# Designing a minibinder against a cupin from Alcaligenaceae

The target was a cupin from Alcaligenaceae.

Target sequence: MTIQKFAQLEVPGLLGEKEVHPGSLGDVKAETRSLDVTIANRPGCETGFWECTPGSFPRTIKSGEIMHILAGAGSFQPEDGDKVNFAAGDTLFFPADTRGLWEIRETVRKLYVMV

Starting binder sequence: NDLKGLTEKERRRKLMRREFEKVRKIFDKILKEISELEEKGILSPKEAEKLRVDVYFIAEPVFEAIKKKYQ

All structures and binding outcomes described here were computed, not measured.

## R17K

R17K, in binder helix 1, had no appreciable predicted effect relative to the starting design, which remained the reference (the best design so far). Arginine had formed a salt bridge with target E19, whereas lysine found no steady partner. That bridge therefore seemed dispensable in this background.

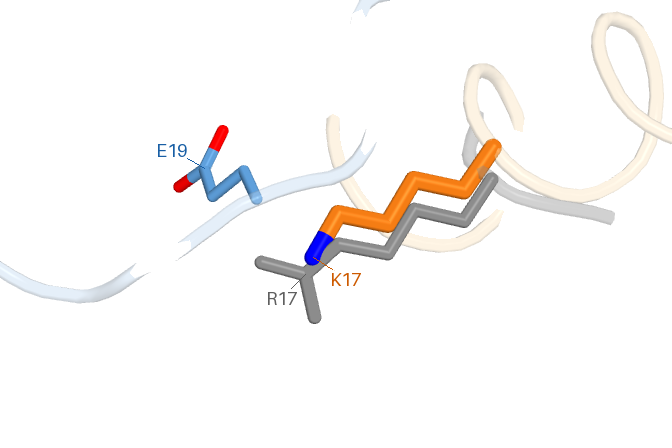
R17K beside target E19, with the old side chain in gray, the new one in orange and the target in blue. These views use one predicted model apiece and draw its polar contacts as dashes; only those that persist from model to model count as bonds in the text.

## D28Q + E60D

D28Q + E60D was expected to leave affinity about the same and was not kept. In helix 1, Q28 traded a salt bridge with target K29 for packing and a backbone hydrogen bond at target L25. In helix 2, the shorter D60 still lay against target P58 but lost the bonds to target T60 and R99. Either these polar contacts were worth little, or gains elsewhere offset them.

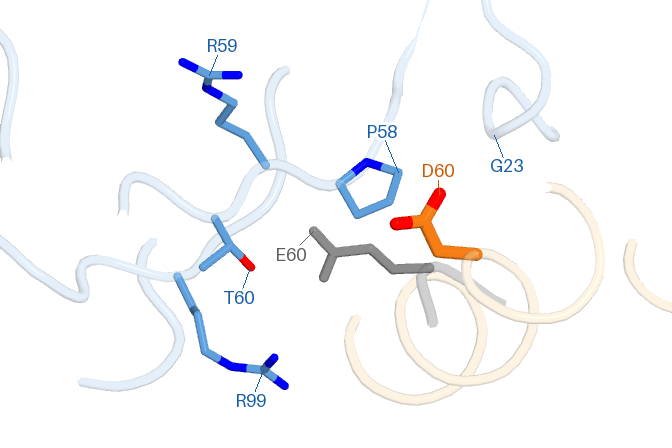
E60D with target P58, R59, T60 and R99.

## E21K + E60L

The predicted effect of E21K + E60L was strongly positive, and this mutant became the reference. Binder position 21, in helix 1, made no steady contact before or after. L60 gave up glutamate's hydrogen bonds and salt bridge and packed against target P58, R59 and R99.

A proline ring and the aliphatic stems of arginines offer a nonpolar surface, which leucine can cover without the cost of burying a charge. This is a plausible source of the gain, although the two substitutions were not tested separately.

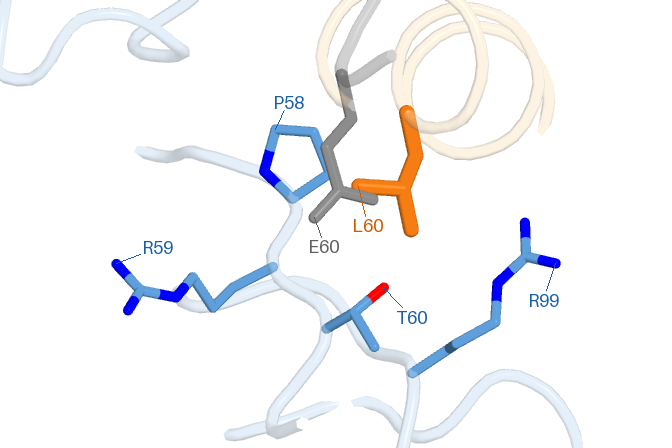
E60L with target P58, R59, T60 and R99.

## R17K + F20I + F57L

R17K + F20I + F57L was expected to reduce affinity, so the reference stood. K17 lost arginine's contacts with target E19 and V20, while I20 still rested on target P22. In helix 2, L57 touched target E79 and G100, as phenylalanine had. Smaller side chains may have covered these surfaces less fully, but no single substitution could be blamed.

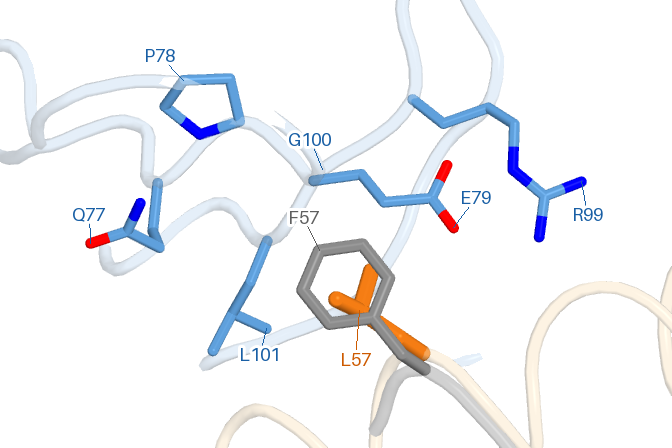
F57L with target E79, G100 and neighboring residues.

## P61T + E64D

For P61T + E64D, both in helix 2, the predicted effect was positive, and the pair was carried forward. P61 had only grazed target R99, and E64 had only grazed target T60. Now T61 hydrogen-bonded to R99, while D64 hydrogen-bonded to T60 and formed a salt bridge with R99.

The target residues once bonded by binder E60 thus had polar partners again. Removing a proline may also have steadied the helix.

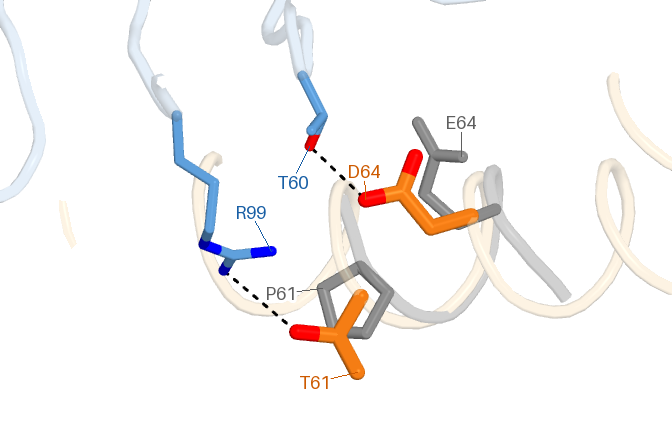
P61T and E64D with target T60 and R99.

## F57H + D64K

F57H + D64K had a strongly negative predicted effect and was discarded. The binder could no longer be placed reliably on the target, so the new contacts were unknown. Histidine is more polar than the phenylalanine that had lain on target E79, R99 and G100, and lysine put a positive charge where aspartate had paired with R99. Either could have disrupted the site.

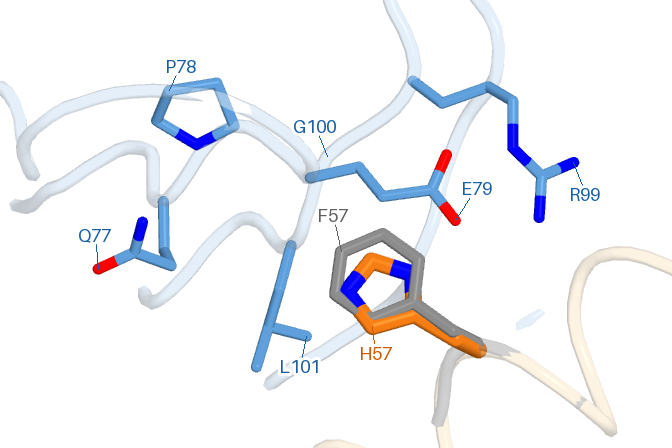
F57H laid onto the earlier design's pose, with target E79, R99 and G100.

## R24F + T61D + F63W

R24F + T61D + F63W was expected to reduce affinity sharply and was not adopted. In helix 1, F24 lost arginine's hydrogen bond to the backbone of target P22 and packed on target G23, L25 and P58. In helix 2, W63 left L25 and P58 for target H21 and P22, keeping contact with G23.

D61 formed a salt bridge with target R99, but binder K67 came close to the like-charged target R59. Two bulky rings may have crowded the loop around G23.

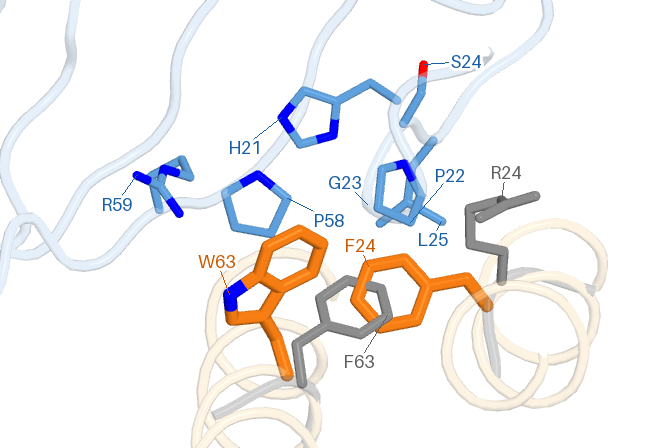
R24F and F63W with target residues H21 to L25, P58 and R59.

## R24D

On its own, R24D had a negative predicted effect, leaving the reference unchanged. Arginine had stretched along the target loop from P22 to L25. Aspartate touched only G23 and L25, although it hydrogen-bonded to the G23 backbone. A short carboxylate is costly to strip of water, and this largely uncharged stretch probably offered too little in return.

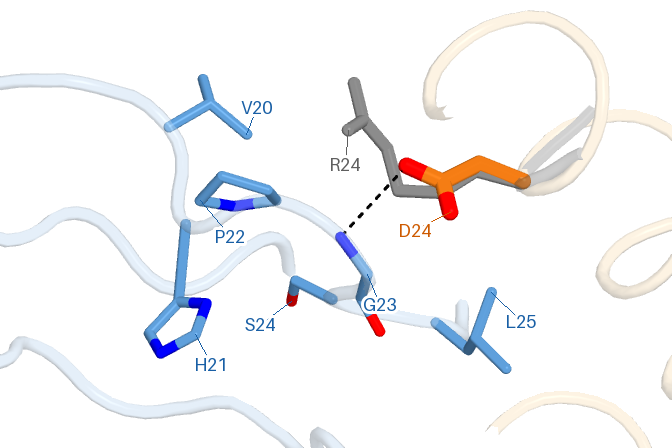
R24D with the target loop from V20 to L25.

## R13K + L31H

The predicted effect of R13K + L31H, both in helix 1, was large and negative, and neither was kept. K13 lost arginine's salt bridge with target E19. L31 had packed against target L25, whereas H31 lay against target G26. Replacing a leucine pair with a more polar contact may have weakened the hold on this loop.

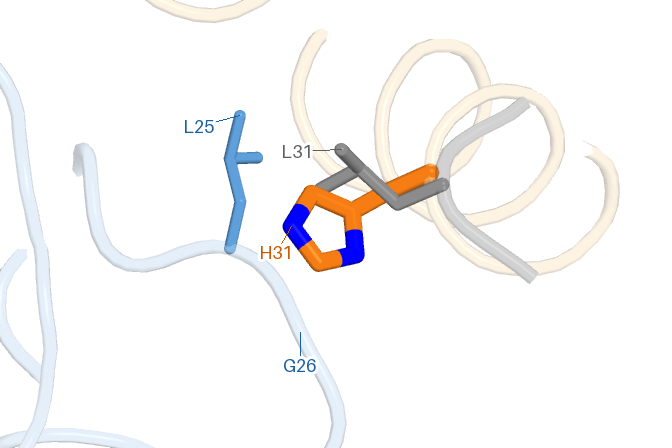
L31H with target L25 and G26.

## V53L

V53L, in helix 2, was expected to enhance affinity and entered the reference. Valine had made no steady contact, while the longer leucine just reached target Q77 and L101. A repulsive approach between binder E49 and target E103 also disappeared, though that had happened in unfavorable mutants too. Such light contacts explain the gain only partly, and leucine's greater preference for helices may have contributed.

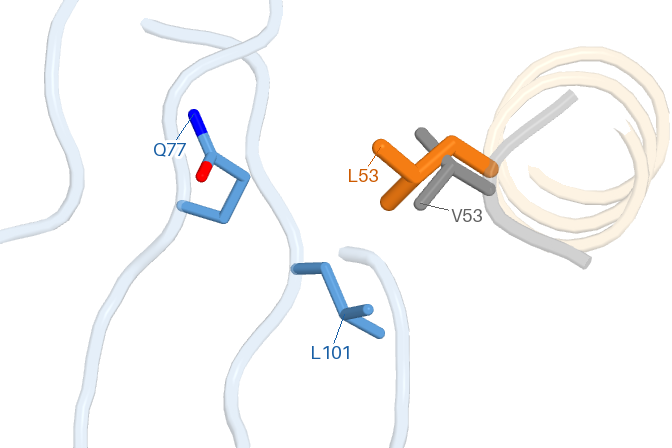
V53L with target Q77 and L101.

## F57R

With F57R alone, the predicted effect was negative, and phenylalanine was retained. Arginine preserved the backbone hydrogen bond to target R99 and the packing on target E79, but no longer packed on R99 or G100. It formed no salt bridge with E79. Because glycine leaves the target's backbone exposed, a flat nonpolar ring probably fits here better than a flexible, charged chain.

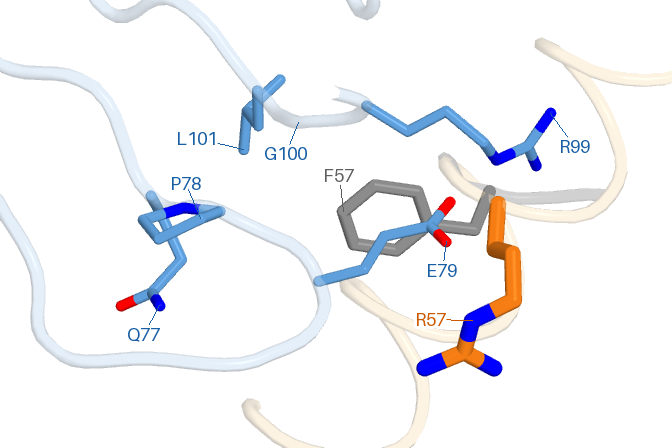
F57R with target E79, R99, G100 and L101.

## E8P

E8P was predicted to be essentially neutral and was not carried forward. Neither residue at this position in helix 1 made steady contact with the target. Proline is often tolerated near the beginning of a helix, where its missing amide hydrogen matters little.

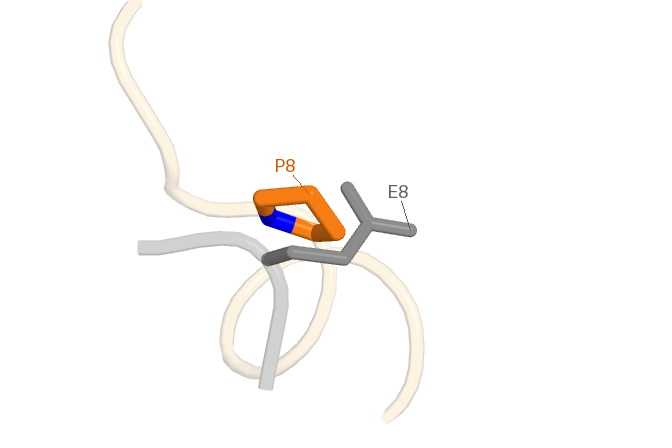
E8P, with no target residue close enough to be drawn.

## R13Y + L31Y + Y56Q

A large reduction in affinity was expected for R13Y + L31Y + Y56Q, and the reference stood. Y13 only brushed target E19, losing the salt bridge, while Y31 packed more fully on target L25 and G26.

In helix 2, Y56 had spanned target L25, S56 and L101. Glutamine kept L25 and reached target P58 but lost the other two. The missing aromatic bridge between loop and strands was a plausible cause, though it was not isolated.

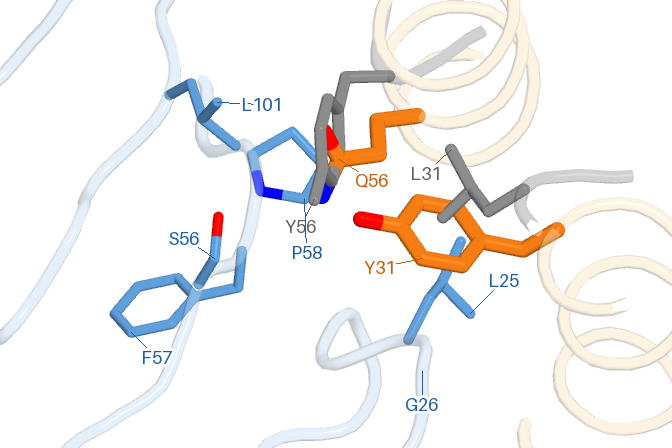
Y56Q and L31Y with target L25, G26, S56, P58 and L101.

## R13K

R13K by itself made no clear difference to predicted affinity, and arginine stayed. The salt bridge with target E19 was lost, as was the hydrogen bond from binder R17 to the target V20 backbone. This suggested that L31H had caused most of the predicted loss in R13K + L31H, although the reference had since gained L53.

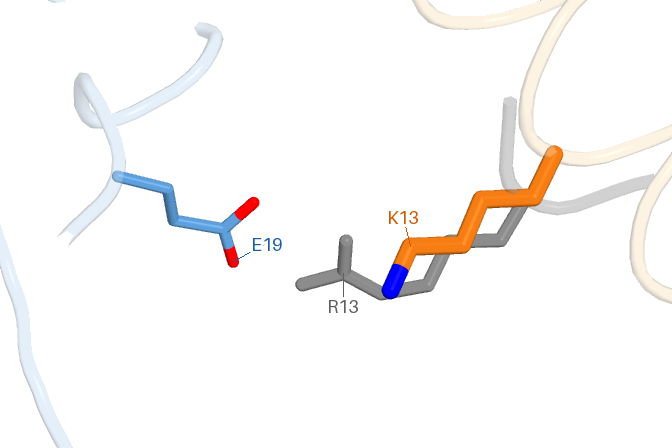
R13K with target E19.

## L53S + Y56I

L53S + Y56I had a negative predicted effect and was set aside. S53 no longer reached target Q77 or L101. I56 packed on target P58 and L101 but lost L25 and S56. Binder R24, F27 and F63 also came away from target L25, suggesting that the tyrosine had helped organize the packing around it.

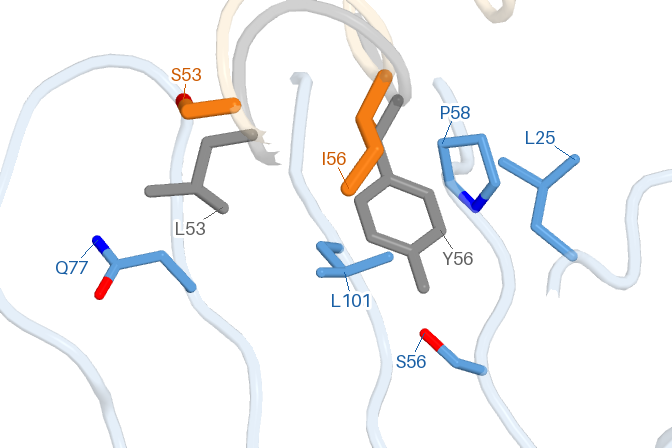
L53S and Y56I with target L25, S56, P58, Q77 and L101.

## F57E

F57E was expected to reduce affinity greatly and was rejected. No reliable binding arrangement emerged. Glutamate removed the ring that covered target R99 and G100, and would have brought a negative charge near target E79. Since arginine had also been unfavorable, the site appeared to prefer nonpolar packing to a charge of either sign.

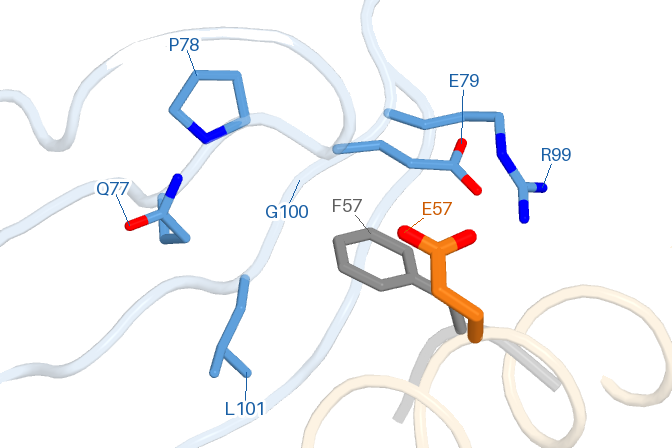
F57E laid onto the earlier design's pose, with target E79, R99 and G100.

## F27Y + L60F + D64E

For F27Y + L60F + D64E, the predicted effect was strongly negative, so none was retained. Y27, in helix 1, still packed on target L25. F60 added target T60 to leucine's contacts, and E64 bonded to both T60 and target R99. However, binder F57 lost its packing and backbone hydrogen bond with R99. The larger residue at position 60 may have displaced this neighbor, a reminder that added contacts need not mean a better fit.

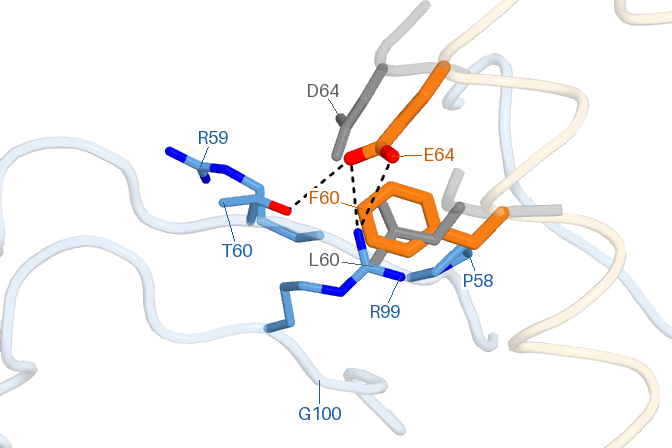
L60F and D64E with target P58, R59, T60, R99 and G100.

## F20T + R24A + I58S

F20T + R24A + I58S was expected to enhance affinity and became the reference. T20 kept the packing on target P22. A24 lost arginine's backbone hydrogen bond and only skimmed the loop, while position 58, in helix 2, made no steady contact before or after. Binder K21 now packed on P22 and binder D28 on target L25, although binder F27 left L25.

Smaller side chains may have let helix 1 settle against the loop, with alanine avoiding the charge of aspartate and the bulk of phenylalanine. The contacts alone did not clearly account for the gain.

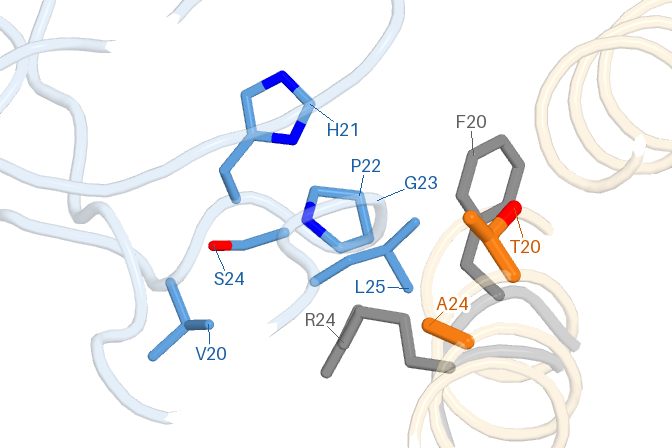
F20T and R24A with the target loop from V20 to L25.

## F57L + D64E

The predicted effect of F57L + D64E was negative, and the reference was unchanged. L57 retained target E79 but lost target G100 and both contacts with target R99. E64 bonded to target T60 and R99 as aspartate had, while binder T61 lost its hydrogen bond to R99. The weaker packing at position 57 was the likelier cause, consistent with the other replacements there.

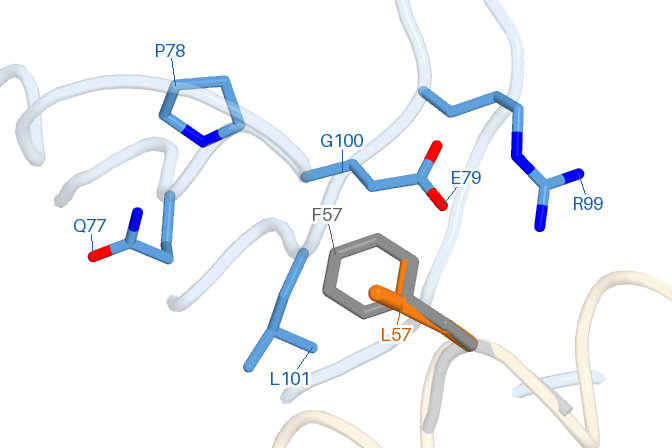
F57L with target E79, R99, G100 and L101.

## The final design and the target's preferences

The best design carried F20T + E21K + R24A + V53L + I58S + E60L + P61T + E64D. It was expected to bind much more strongly than the starting design, and its interface was modelled with confidence.

Final binder sequence: NDLKGLTEKERRRKLMRRETKKVAKIFDKILKEISELEEKGILSPKEAEKLRLDVYFSALTVFDAIKKKYQ

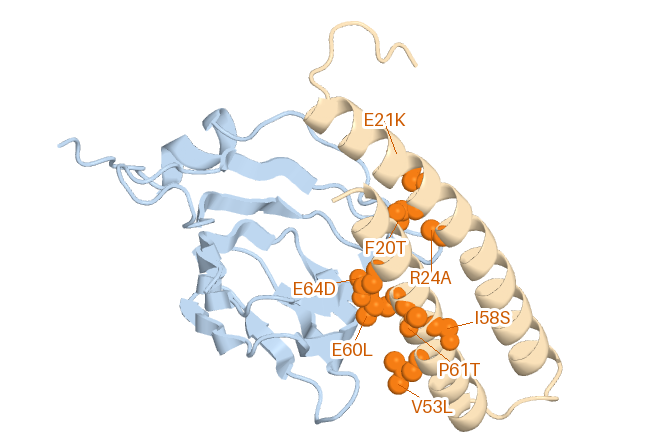
The final complex, with the target in pale blue, the binder in pale orange and side chains that differ from the start as orange spheres.

The predictions favored a nonpolar core on binder helix 2. The clearest preference was for F57 over target E79, R99 and G100, since every mutant that replaced it fared worse. Y56 bridged target L25 and L101, L60 covered target P58, R59 and R99, and F63 lay on target G23 and P58. Leucine was preferred to valine at position 53. Beside this core, the short polar T61 and D64 together engaged target T60 and R99.

On helix 1, the predictions favored the small T20 and A24 facing the loop around target P22, though only as part of a combined change. Binder D28 paired with target K29, and binder R13 and R17 with target E19, but each of these salt bridges could be lost with little predicted cost.

The predictions argued most directly against a charge at binder position 57, aspartate at 24 and, probably, histidine at 31. Combined mutants also cautioned against losing the ring at 56, placing a positive charge at 64, or adding bulk at 24, 60 and 63.